The starting design is an antibody Fv that sits against a cysteine-rich CPCC domain-containing protein from Streptomyces. All structures and binding changes described here are computational predictions rather than observations.

Target sequence: MGSMEEIDPLKNPNRSNDDEELCRVCGYAAGPFFEGTWPSSAICSCCGWDPQTQPAGLDATRELRGYWIGHGAQWHSPKEQPGNWDLYAQIQDIPELWR

Starting design: VH: QITLKESGPTLVKPTQTLTLTCTFSGFPPSDGLKDASWIRQPPGKALEWLASITQKDRKFYNPSLKSRLTVTKDTSKNQVVLTMTNMDPVDTATYYCARHYDQSLLYWGQGTLVTVSS VL: DIQMTQSPSSLSTSVGDRVTITCRASQDTTFEVAWYQQKPGKAPKLLIYDNSRLLLGVASRFSGSGSGTDFTFTISSLQPEDVATYFCQQYGYNSITFGQGTKLEIK

Predicted structure:
């Protein structure tokens, strides 16, 4: 019998599915940040999350988000910031599993 | 019941190319192949990861062997294929395929011993 | 590249003893660790994933712990059927890395 304990999505979300298009930290749609179970080479142009060096579970994602917001939610790549960017609207797009 | 089975030659001469096929069965049709890996183990020695292929056809290779390895898949046959060029006696090992579940290898084939000798 | 240094390389102890095996990652990637049991002539069998989560059907005497770079696998009371080689495994950024293995025997 192939037995498997049910995965806790809040601690370690399943990464074997489709690509992760939304940044776990800030919700910016500039993925993929994960392709299957593997981190991609993308760095979030909004918050600077780098899944190859910070491919962390929920606790580390929240820590990075707190750091980013606490330092003014500045864009990692300012030239890519939309002219009418709204921080509050974007953070509502953060996937529920990563909040 | 989910099963994986390695198939291919068990004896290979030095310099030849090894091709191994991993056939997946017992998965729901909607699951597809997911992420899969090839791992080898020389007799009495540690496991050595060789290659991985993702559901979206991204490929990762052990950097020390990358020039010799190719991993592909054929979703119509539920197969993942490993090719390794320029085989040498030090490549004698049991070769396993495995299917990922998250960042672990939950389902393994039984393994196939490949002996490389003259 | 991530390296996993597993210790001890072999261990001989008595039925009923507590067994402790460790893996140290060369850097803190925050990736999770898995632990495998391998008996002679068989494929490895996953016991523990996500550092500490026991796969359904695995005996409760097995446990895992750790975070960062230091990870521990424990058998609380060794049984005769636990004679095997044990491996840790972790993702790197573009790779998968196994520890060297720990061969566990009964005195």
């Amino acid at each position: 019998m192939g037995s498997m304990e049910e995965i806790d999505p809040l601690k370690n979300p399943n990464r074997s599915n489709d690509d992760e298009e939304l940044c776990r930290v800030c919700g910016y749609a500039a993925g993929p940040f994960f392709e299957g179970t593997w981190p991609s080479s993308a760095i979030c142009s909004c918050c600077g999350w780098d899944p190859q060096t910070q491919p962390a579970g929920l606790d580390a994602t929240r820590e990075l988000r707190g750091y980013w917001i606490g330092h003014g939610a500045q864009w990692h790549s300012p030239k890519e910031q939309p002219g009418n960017w709204d921080l509050y609207a974007q953070i509502q797009d953060i996937p529920e599993l990563w909040r | 019941q989910i099963t994986l089975k390695e198939s291919g030659p068990t004896l290979v001469k030095p310099t030849q190319t090894l091709t191994l096929t991993c056939t997946f069965s017992g998965f729901p049709p909607s699951d597809g192949l997911k992420d899969a890996s090839w791992i080898r183990q020389p007799p009495g020695k540690a496991l050595e990861w060789l290659a991985s292929i993702t559901q979206k056809d991204r490929k990762f290779y052990n950097p020390s062997l990358k020039s010799r390895l190719t991993v592909t898949k054929d979703t119509s046959k539920n197969q993942v294929v490993l090719t390794m060029t320029n085989m040498d006696p030090v490549d004698t090992a049991t070769y396993y395929c495995a299917r990922h579940y998250d960042q672990s290898l939950l389902y393994w084939g039984q393994g196939t011993l490949v002996t490389v000798s003259s | 590249d991530i390296q996993m240094t597993q210790s001890p390389s072999s261990l001989s102890t008595s039925v009923g003893d507590r067994v402790t095996i460790t893996c140290r990652a060369s850097q803190d990637t925050t990736f999770e660790v898995a632990w495998y049991q391998q008996k002679p002539g068989k494929a490895p069998k996953l016991l523990i994933y996500d550092n500490s989560r026991l796969l359904l059907g695995v005996a409760s005497r097995f446990s895992g712990s750790g975070s960062g770079t230091d990870f521990t696998f424990t058998i609380s009371s060794l049984q005769p059927e636990d004679v095997a080689t044990y491996f840790c495994q972790q993702y790197g950024y573009n790779s998968i890395t196994f520890g060297q293995g720990t061969k566990l025997e009964i005195k």

Numbering is sequential along each chain. The interface centres on target loop residues Thr37 and Trp38. Heavy-chain Asp35 and light-chain Tyr91 hydrogen-bond to the threonine, while heavy-chain Ser52, Thr54 and Phe60 and light-chain Tyr91 and Ile96 surround the tryptophan. Salt bridges join heavy-chain Arg58 to target Glu35 and heavy-chain Asp102 to target Arg15.

Problem: What does light-chain Leu56→Phe do in CDR-L2?

Solution: The mutant ranks about level with the start, which is kept. Leucine only grazes target Glu5, and the larger ring finds no lasting partner.

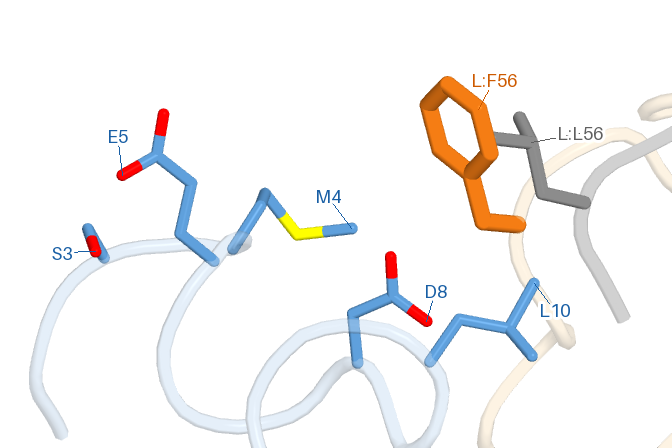
Light-chain Leu56→Phe is shown near target Met4, Glu5 and Asp8, with the old side chain gray, the new one orange and target residues blue. In every panel, a dashed line is a polar contact in that particular model; only those that persist from model to model count as bonds in the text.

Problem: How does heavy-chain Asp102→Gln + Gln103→Asp + light-chain Phe31→Met + Leu54→Lys fare?

Solution: It ranks worse and is dropped. CDR-H3 loses the charge that pairs with target Arg15, and CDR-L1 loses the ring lying against target Pro39 and Pro55. Either loss could matter, but the mutant cannot be placed reliably on the target.

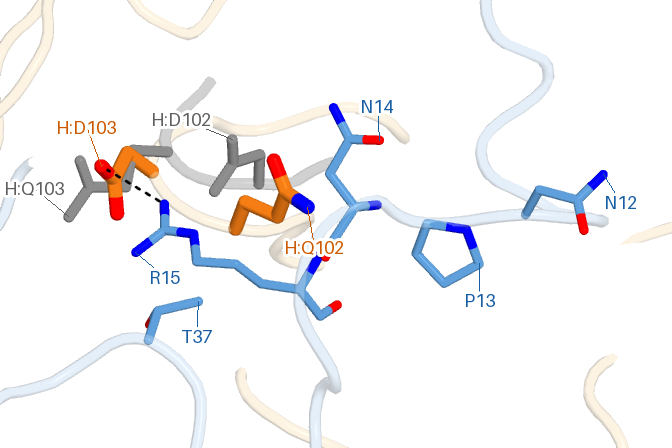
Heavy-chain Asp102→Gln + Gln103→Asp appears with target Asn14, Arg15 and Thr37.

Problem: What if heavy-chain Leu106→Val shortens a CDR-H3 side chain?

Solution: Predicted binding hardly changes, so leucine stays. The binder shifts, and valine meets target Pro9 where leucine meets target Met4, apparently an even trade of nonpolar contacts.

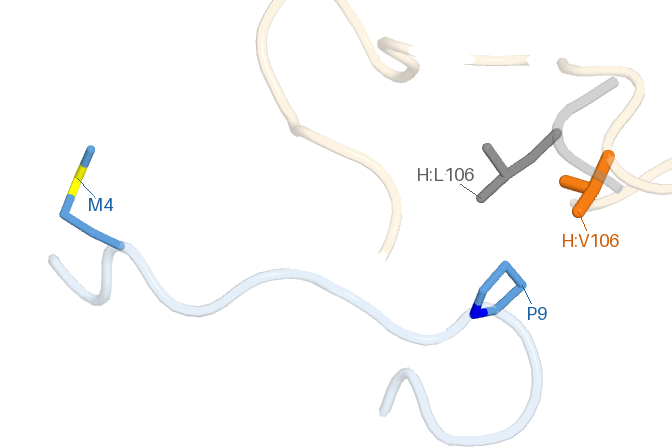
Heavy-chain Leu106→Val is drawn with target Met4 and Pro9.

Problem: Where does heavy-chain Thr54→Tyr + Phe60→Ile + Gln103→Glu + light-chain Asp50→Thr rank?

Solution: It ranks worse than the start. Both CDR-H2 edits reshape the surface holding target Trp38, which may spoil the fit, though no dependable pose emerges to show it.

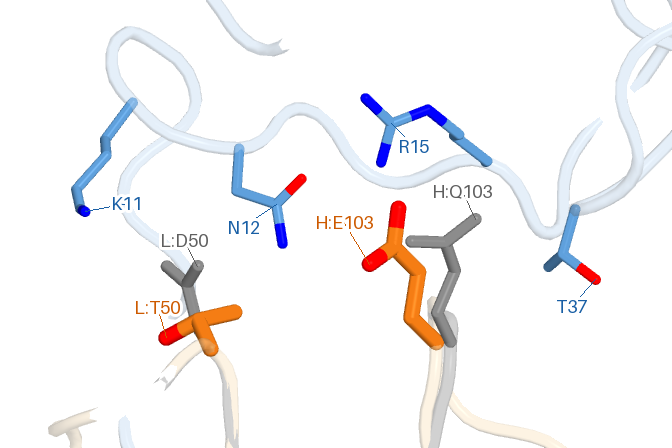
Heavy-chain Gln103→Glu + light-chain Asp50→Thr is laid onto the earlier pose, near target Lys11, Arg15 and Thr37.

Problem: What follows from heavy-chain Thr54→Ser + Phe60→Leu + light-chain Tyr91→Gly + Ser95→Gln?

Solution: The mutant is predicted to bind more weakly and is set aside. Three side chains around target Trp38 shrink, and glycine cannot supply the tyrosine's hydrogen bond to target Thr37. A hollowed pocket is plausible, but the new pose is uncertain.

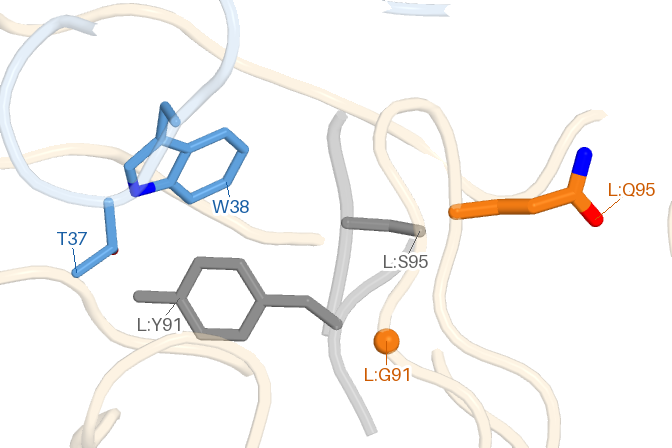
Light-chain Tyr91→Gly + Ser95→Gln is shown with target Thr37 and Trp38.

Problem: And heavy-chain Phe60→Leu alone?

Solution: It ranks about the same as the start, which stands. Leucine still rests against target Trp38, suggesting that an aromatic ring is optional here and that this edit alone does not explain the previous result.

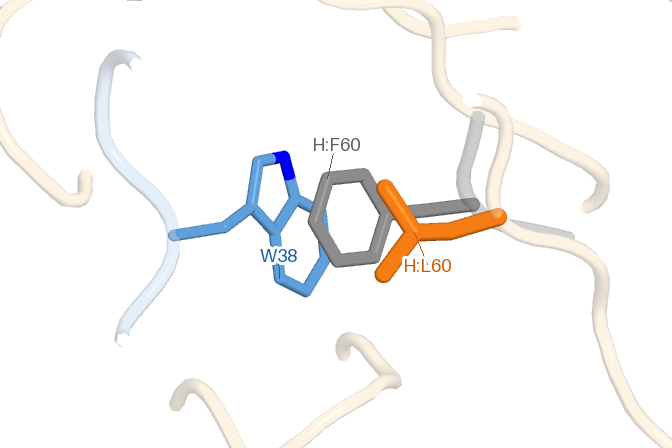
Heavy-chain Phe60→Leu appears beside target Trp38.

Problem: What comes of heavy-chain Asp35→Ser + light-chain Leu56→Ile + Gly92→Ala + Ile96→Val?

Solution: The combination ranks worse and is discarded. The original CDR-H1 aspartate hydrogen-bonds to both backbone and side chain of target Thr37, and the CDR-L3 isoleucine touches target Trp38. Smaller replacements may fall short of these partners, although their placement is unresolved.

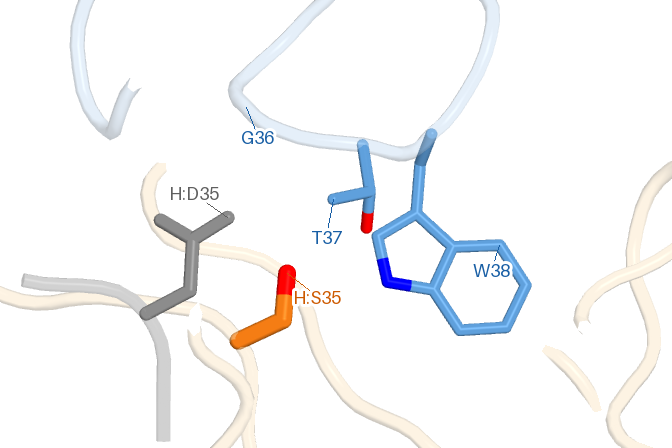
Heavy-chain Asp35→Ser is drawn with target Gly36, Thr37 and Trp38.

Problem: How does light-chain Leu54→His in CDR-L2 compare?

Solution: Predicted binding is essentially unchanged, and the edit is not kept. Leucine merely brushes target Glu5 and histidine holds no contact, so little seems at stake.

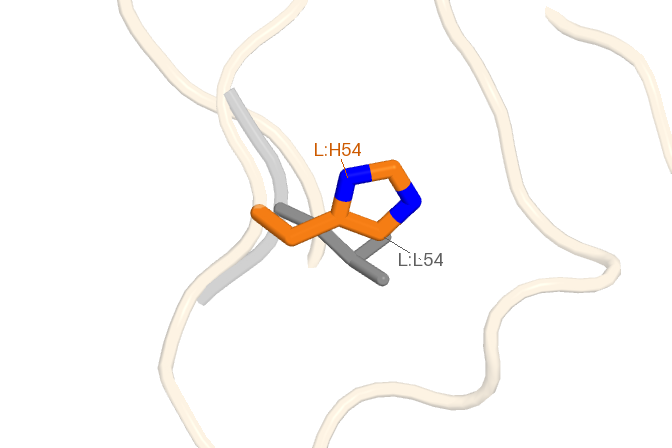
Light-chain Leu54→His is shown with the old binder laid onto the new pose.

Problem: What happens with heavy-chain Asp35→Leu + Arg58→Ile?

Solution: This pair is predicted to bind more weakly than the start. Hydrocarbon side chains can reproduce neither the hydrogen bonds to target Thr37 nor the salt bridge to target Glu35. No trustworthy pose results, and the two losses cannot be separated.

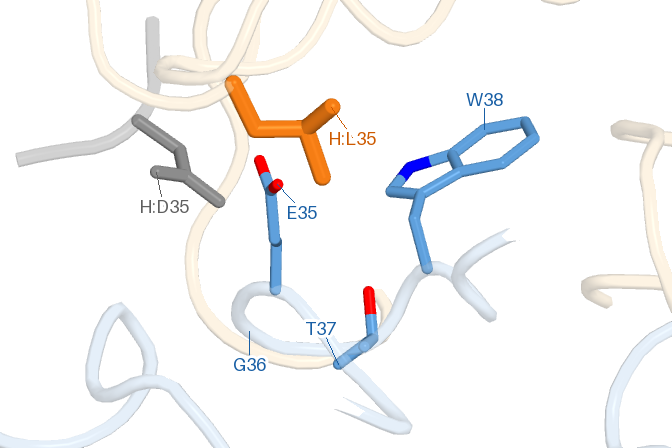
Heavy-chain Asp35→Leu appears with target Glu35 through Trp38.

Problem: What about heavy-chain Arg58→Tyr + light-chain Arg53→Ile + Leu55→Gln + Leu56→Gly?

Solution: It ranks worse, leaving the start as the best design so far. The charge facing target Glu35 disappears again, and the leucine against target Met4 turns polar. Both are possible causes, but the modelled complex is too uncertain to decide.

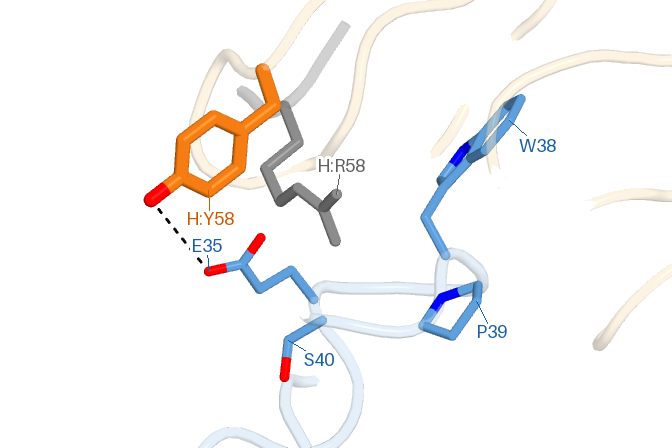
Heavy-chain Arg58→Tyr is shown near target Glu35, Trp38 and Pro39.

Problem: How does light-chain Thr30→Met + Tyr93→Val, in CDR-L1 and CDR-L3, fare?

Solution: It is predicted to bind far more tightly and becomes the best design so far. Methionine lies against target Thr53 and Pro55, replacing threonine's contact with target Ala56. Valine still touches target Gln52 but gives up tyrosine's hydrogen bond there and its packing on target Thr53 and Pro55. Elsewhere, heavy-chain His100 and light-chain Tyr91 gain contacts with target Trp38, and heavy-chain Gln103 bonds to the backbone of target Thr37. Together the edits may let the central loop seat better.

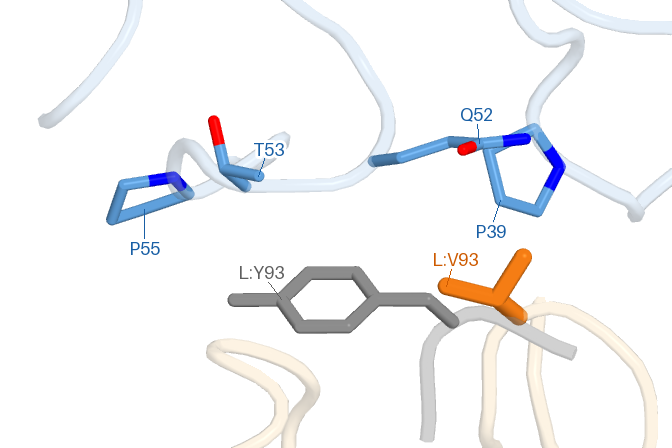
Light-chain Tyr93→Val is drawn with target Pro39, Gln52, Thr53 and Pro55.

Problem: From there, what does heavy-chain Lys34→Gly + Gln103→Arg + light-chain Met30→Thr + Leu56→Ser do?

Solution: The mutant ranks far better, and all four edits carry forward. Glycine largely releases target Asn17, while arginine keeps the backbone bond to target Thr37. The restored threonine hydrogen-bonds to the backbone of target Thr53. Serine replaces leucine's packing against target Glu6 and Asp8 with a hydrogen bond to the latter, a natural match for an acidic patch. The binder also shifts, and heavy-chain Arg99 gains hydrogen bonds to target Pro13 and Asn14. No single edit can take the credit.

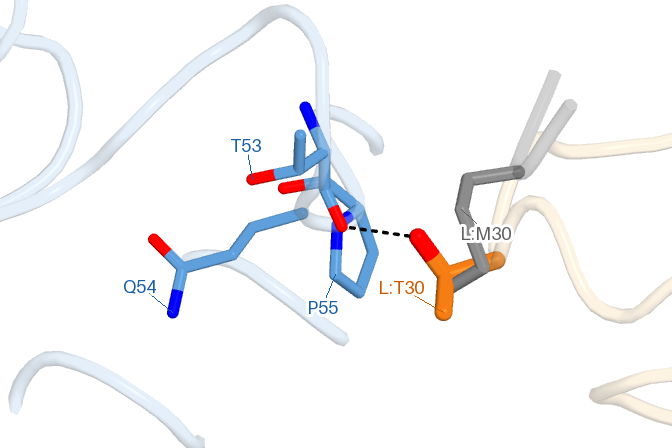
Light-chain Met30→Thr appears with target Thr53, Gln54 and Pro55.

Problem: What is the effect of light-chain Ser56→Gly + Ser95→Trp?

Solution: Predicted binding is far weaker, so both serines stay. The hydrogen bond to target Asp8 vanishes, and tryptophan, replacing a serine at the edge of target Trp38, finds no stable partner. The binder adopts a different pose, perhaps because of the lost bond, the added bulk or both.

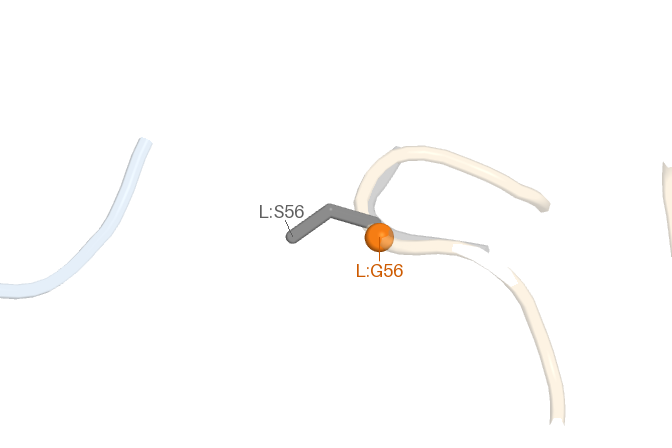
Light-chain Ser56→Gly is shown with the old binder superimposed on the new pose.

Problem: Where does heavy-chain Gly34→Arg + Arg103→Thr rank?

Solution: It ranks worse and is not adopted. The new CDR-H1 arginine presses against target Asn14 and Asn17, while threonine loses the bond to target Thr37. Heavy-chain Arg99 also loses hydrogen bonds to target Pro13 and Asn17, so the two arginines may compete for one loop.

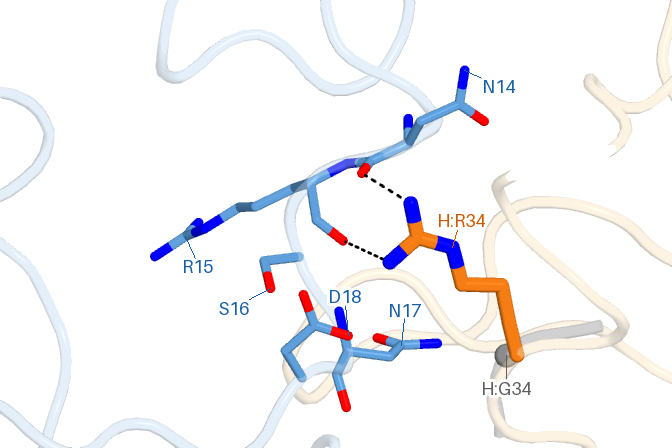
Heavy-chain Gly34→Arg is drawn with target Asn14 through Asp18.

Problem: And heavy-chain Arg103→Thr alone?

Solution: This mutant is predicted to bind more tightly and is carried forward. Threonine gives up the backbone bond and only skims target Phe34 and Thr37. Light-chain Phe31 gains target Gln54, and light-chain Tyr91 moves its packing from target Trp38 to Pro39. These contacts do not clearly explain the gain, but the comparison implicates heavy-chain Gly34→Arg in the previous loss.

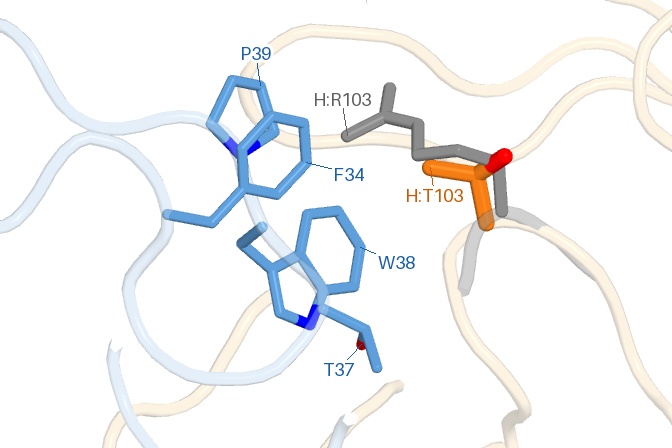
Heavy-chain Arg103→Thr appears with target Phe34, Thr37, Trp38 and Pro39.

Problem: What results from heavy-chain Lys56→Leu + light-chain Tyr49→Ser?

Solution: The pair ranks far worse and is rejected. CDR-H2 loses its salt bridge to target Asp19, and the light-chain framework loses the ring against target Pro9. New contacts around target Thr37 and Pro39 apparently do not compensate.

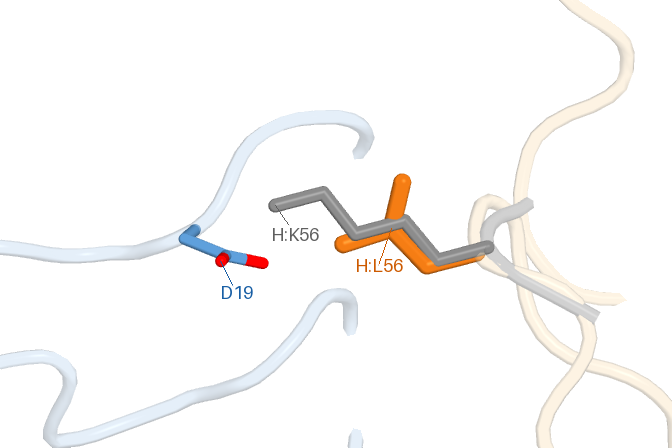
Heavy-chain Lys56→Leu is shown beside target Asp19.

Problem: How does heavy-chain Arg99→Ser + Tyr101→Leu + light-chain Thr29→Val + Ser56→Thr compare?

Solution: It is predicted to bind far more weakly and is dropped. In CDR-H3, the arginine hydrogen-bonds to target Pro13, Asn14 and Asn17, and the tyrosine lies against target Pro9, Pro13 and Arg15. Neither replacement holds a contact, the light-chain bond to target Asp8 goes too, and the binder shifts. Releasing this stretch of the target is the likely cause.

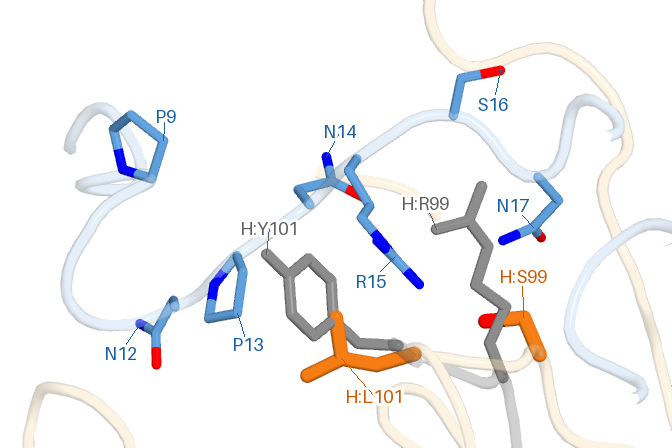
Heavy-chain Tyr101→Leu + Arg99→Ser is drawn with target Pro9, Pro13, Asn14, Arg15 and Asn17.

The best design overall ranks far better than the start and has a confidently predicted interface. It differs from the start by heavy-chain Lys34→Gly + Gln103→Thr + light-chain Leu56→Ser + Tyr93→Val.

Final design: VH: QITLKESGPTLVKPTQTLTLTCTFSGFPPSDGLGDASWIRQPPGKALEWLASITQKDRKFYNPSLKSRLTVTKDTSKNQVVLTMTNMDPVDTATYYCARHYDTSLLYWGQGTLVTVSS VL: DIQMTQSPSSLSTSVGDRVTITCRASQDTTFEVAWYQQKPGKAPKLLIYDNSRLLSGVASRFSGSGSGTDFTFTISSLQPEDVATYFCQQYGVNSITFGQGTKLEIK

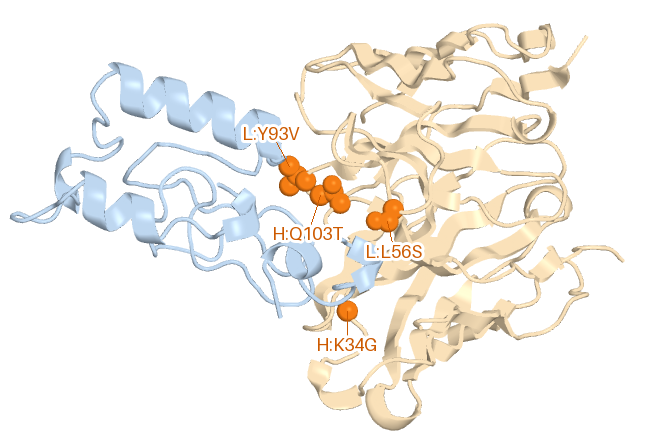
The whole final complex shows the target in pale blue, the binder in pale orange and side chains that differ from the start as orange spheres.

What, then, does this target want from a binder? At the centre, the predictions favor a hydrogen-bond acceptor at heavy-chain 35 for target Thr37, and nonpolar packing around target Trp38 from light-chain Ile96 and heavy-chain 60, where phenylalanine and leucine rank alike. Along target Pro9 to Asn17, they favor heavy-chain Arg99 for hydrogen bonds and the rings of heavy-chain Tyr101 and light-chain Tyr49 for packing. They also favor complementary charges, with heavy-chain Lys56, Arg58 and Asp102 facing target Asp19, Glu35 and Arg15, respectively.

Around these anchors, the preferred side chains are small: glycine at heavy-chain 34, threonine at heavy-chain 103, valine at light-chain 93 and serine at light-chain 56 for target Asp8. Most of these preferences rest on grouped edits, so individual contributions remain uncertain. The predictions argue against arginine at heavy-chain 34, against stripping out the salt bridges or hydrogen-bonding anchors, and against shrinking several neighbours of target Trp38 at once.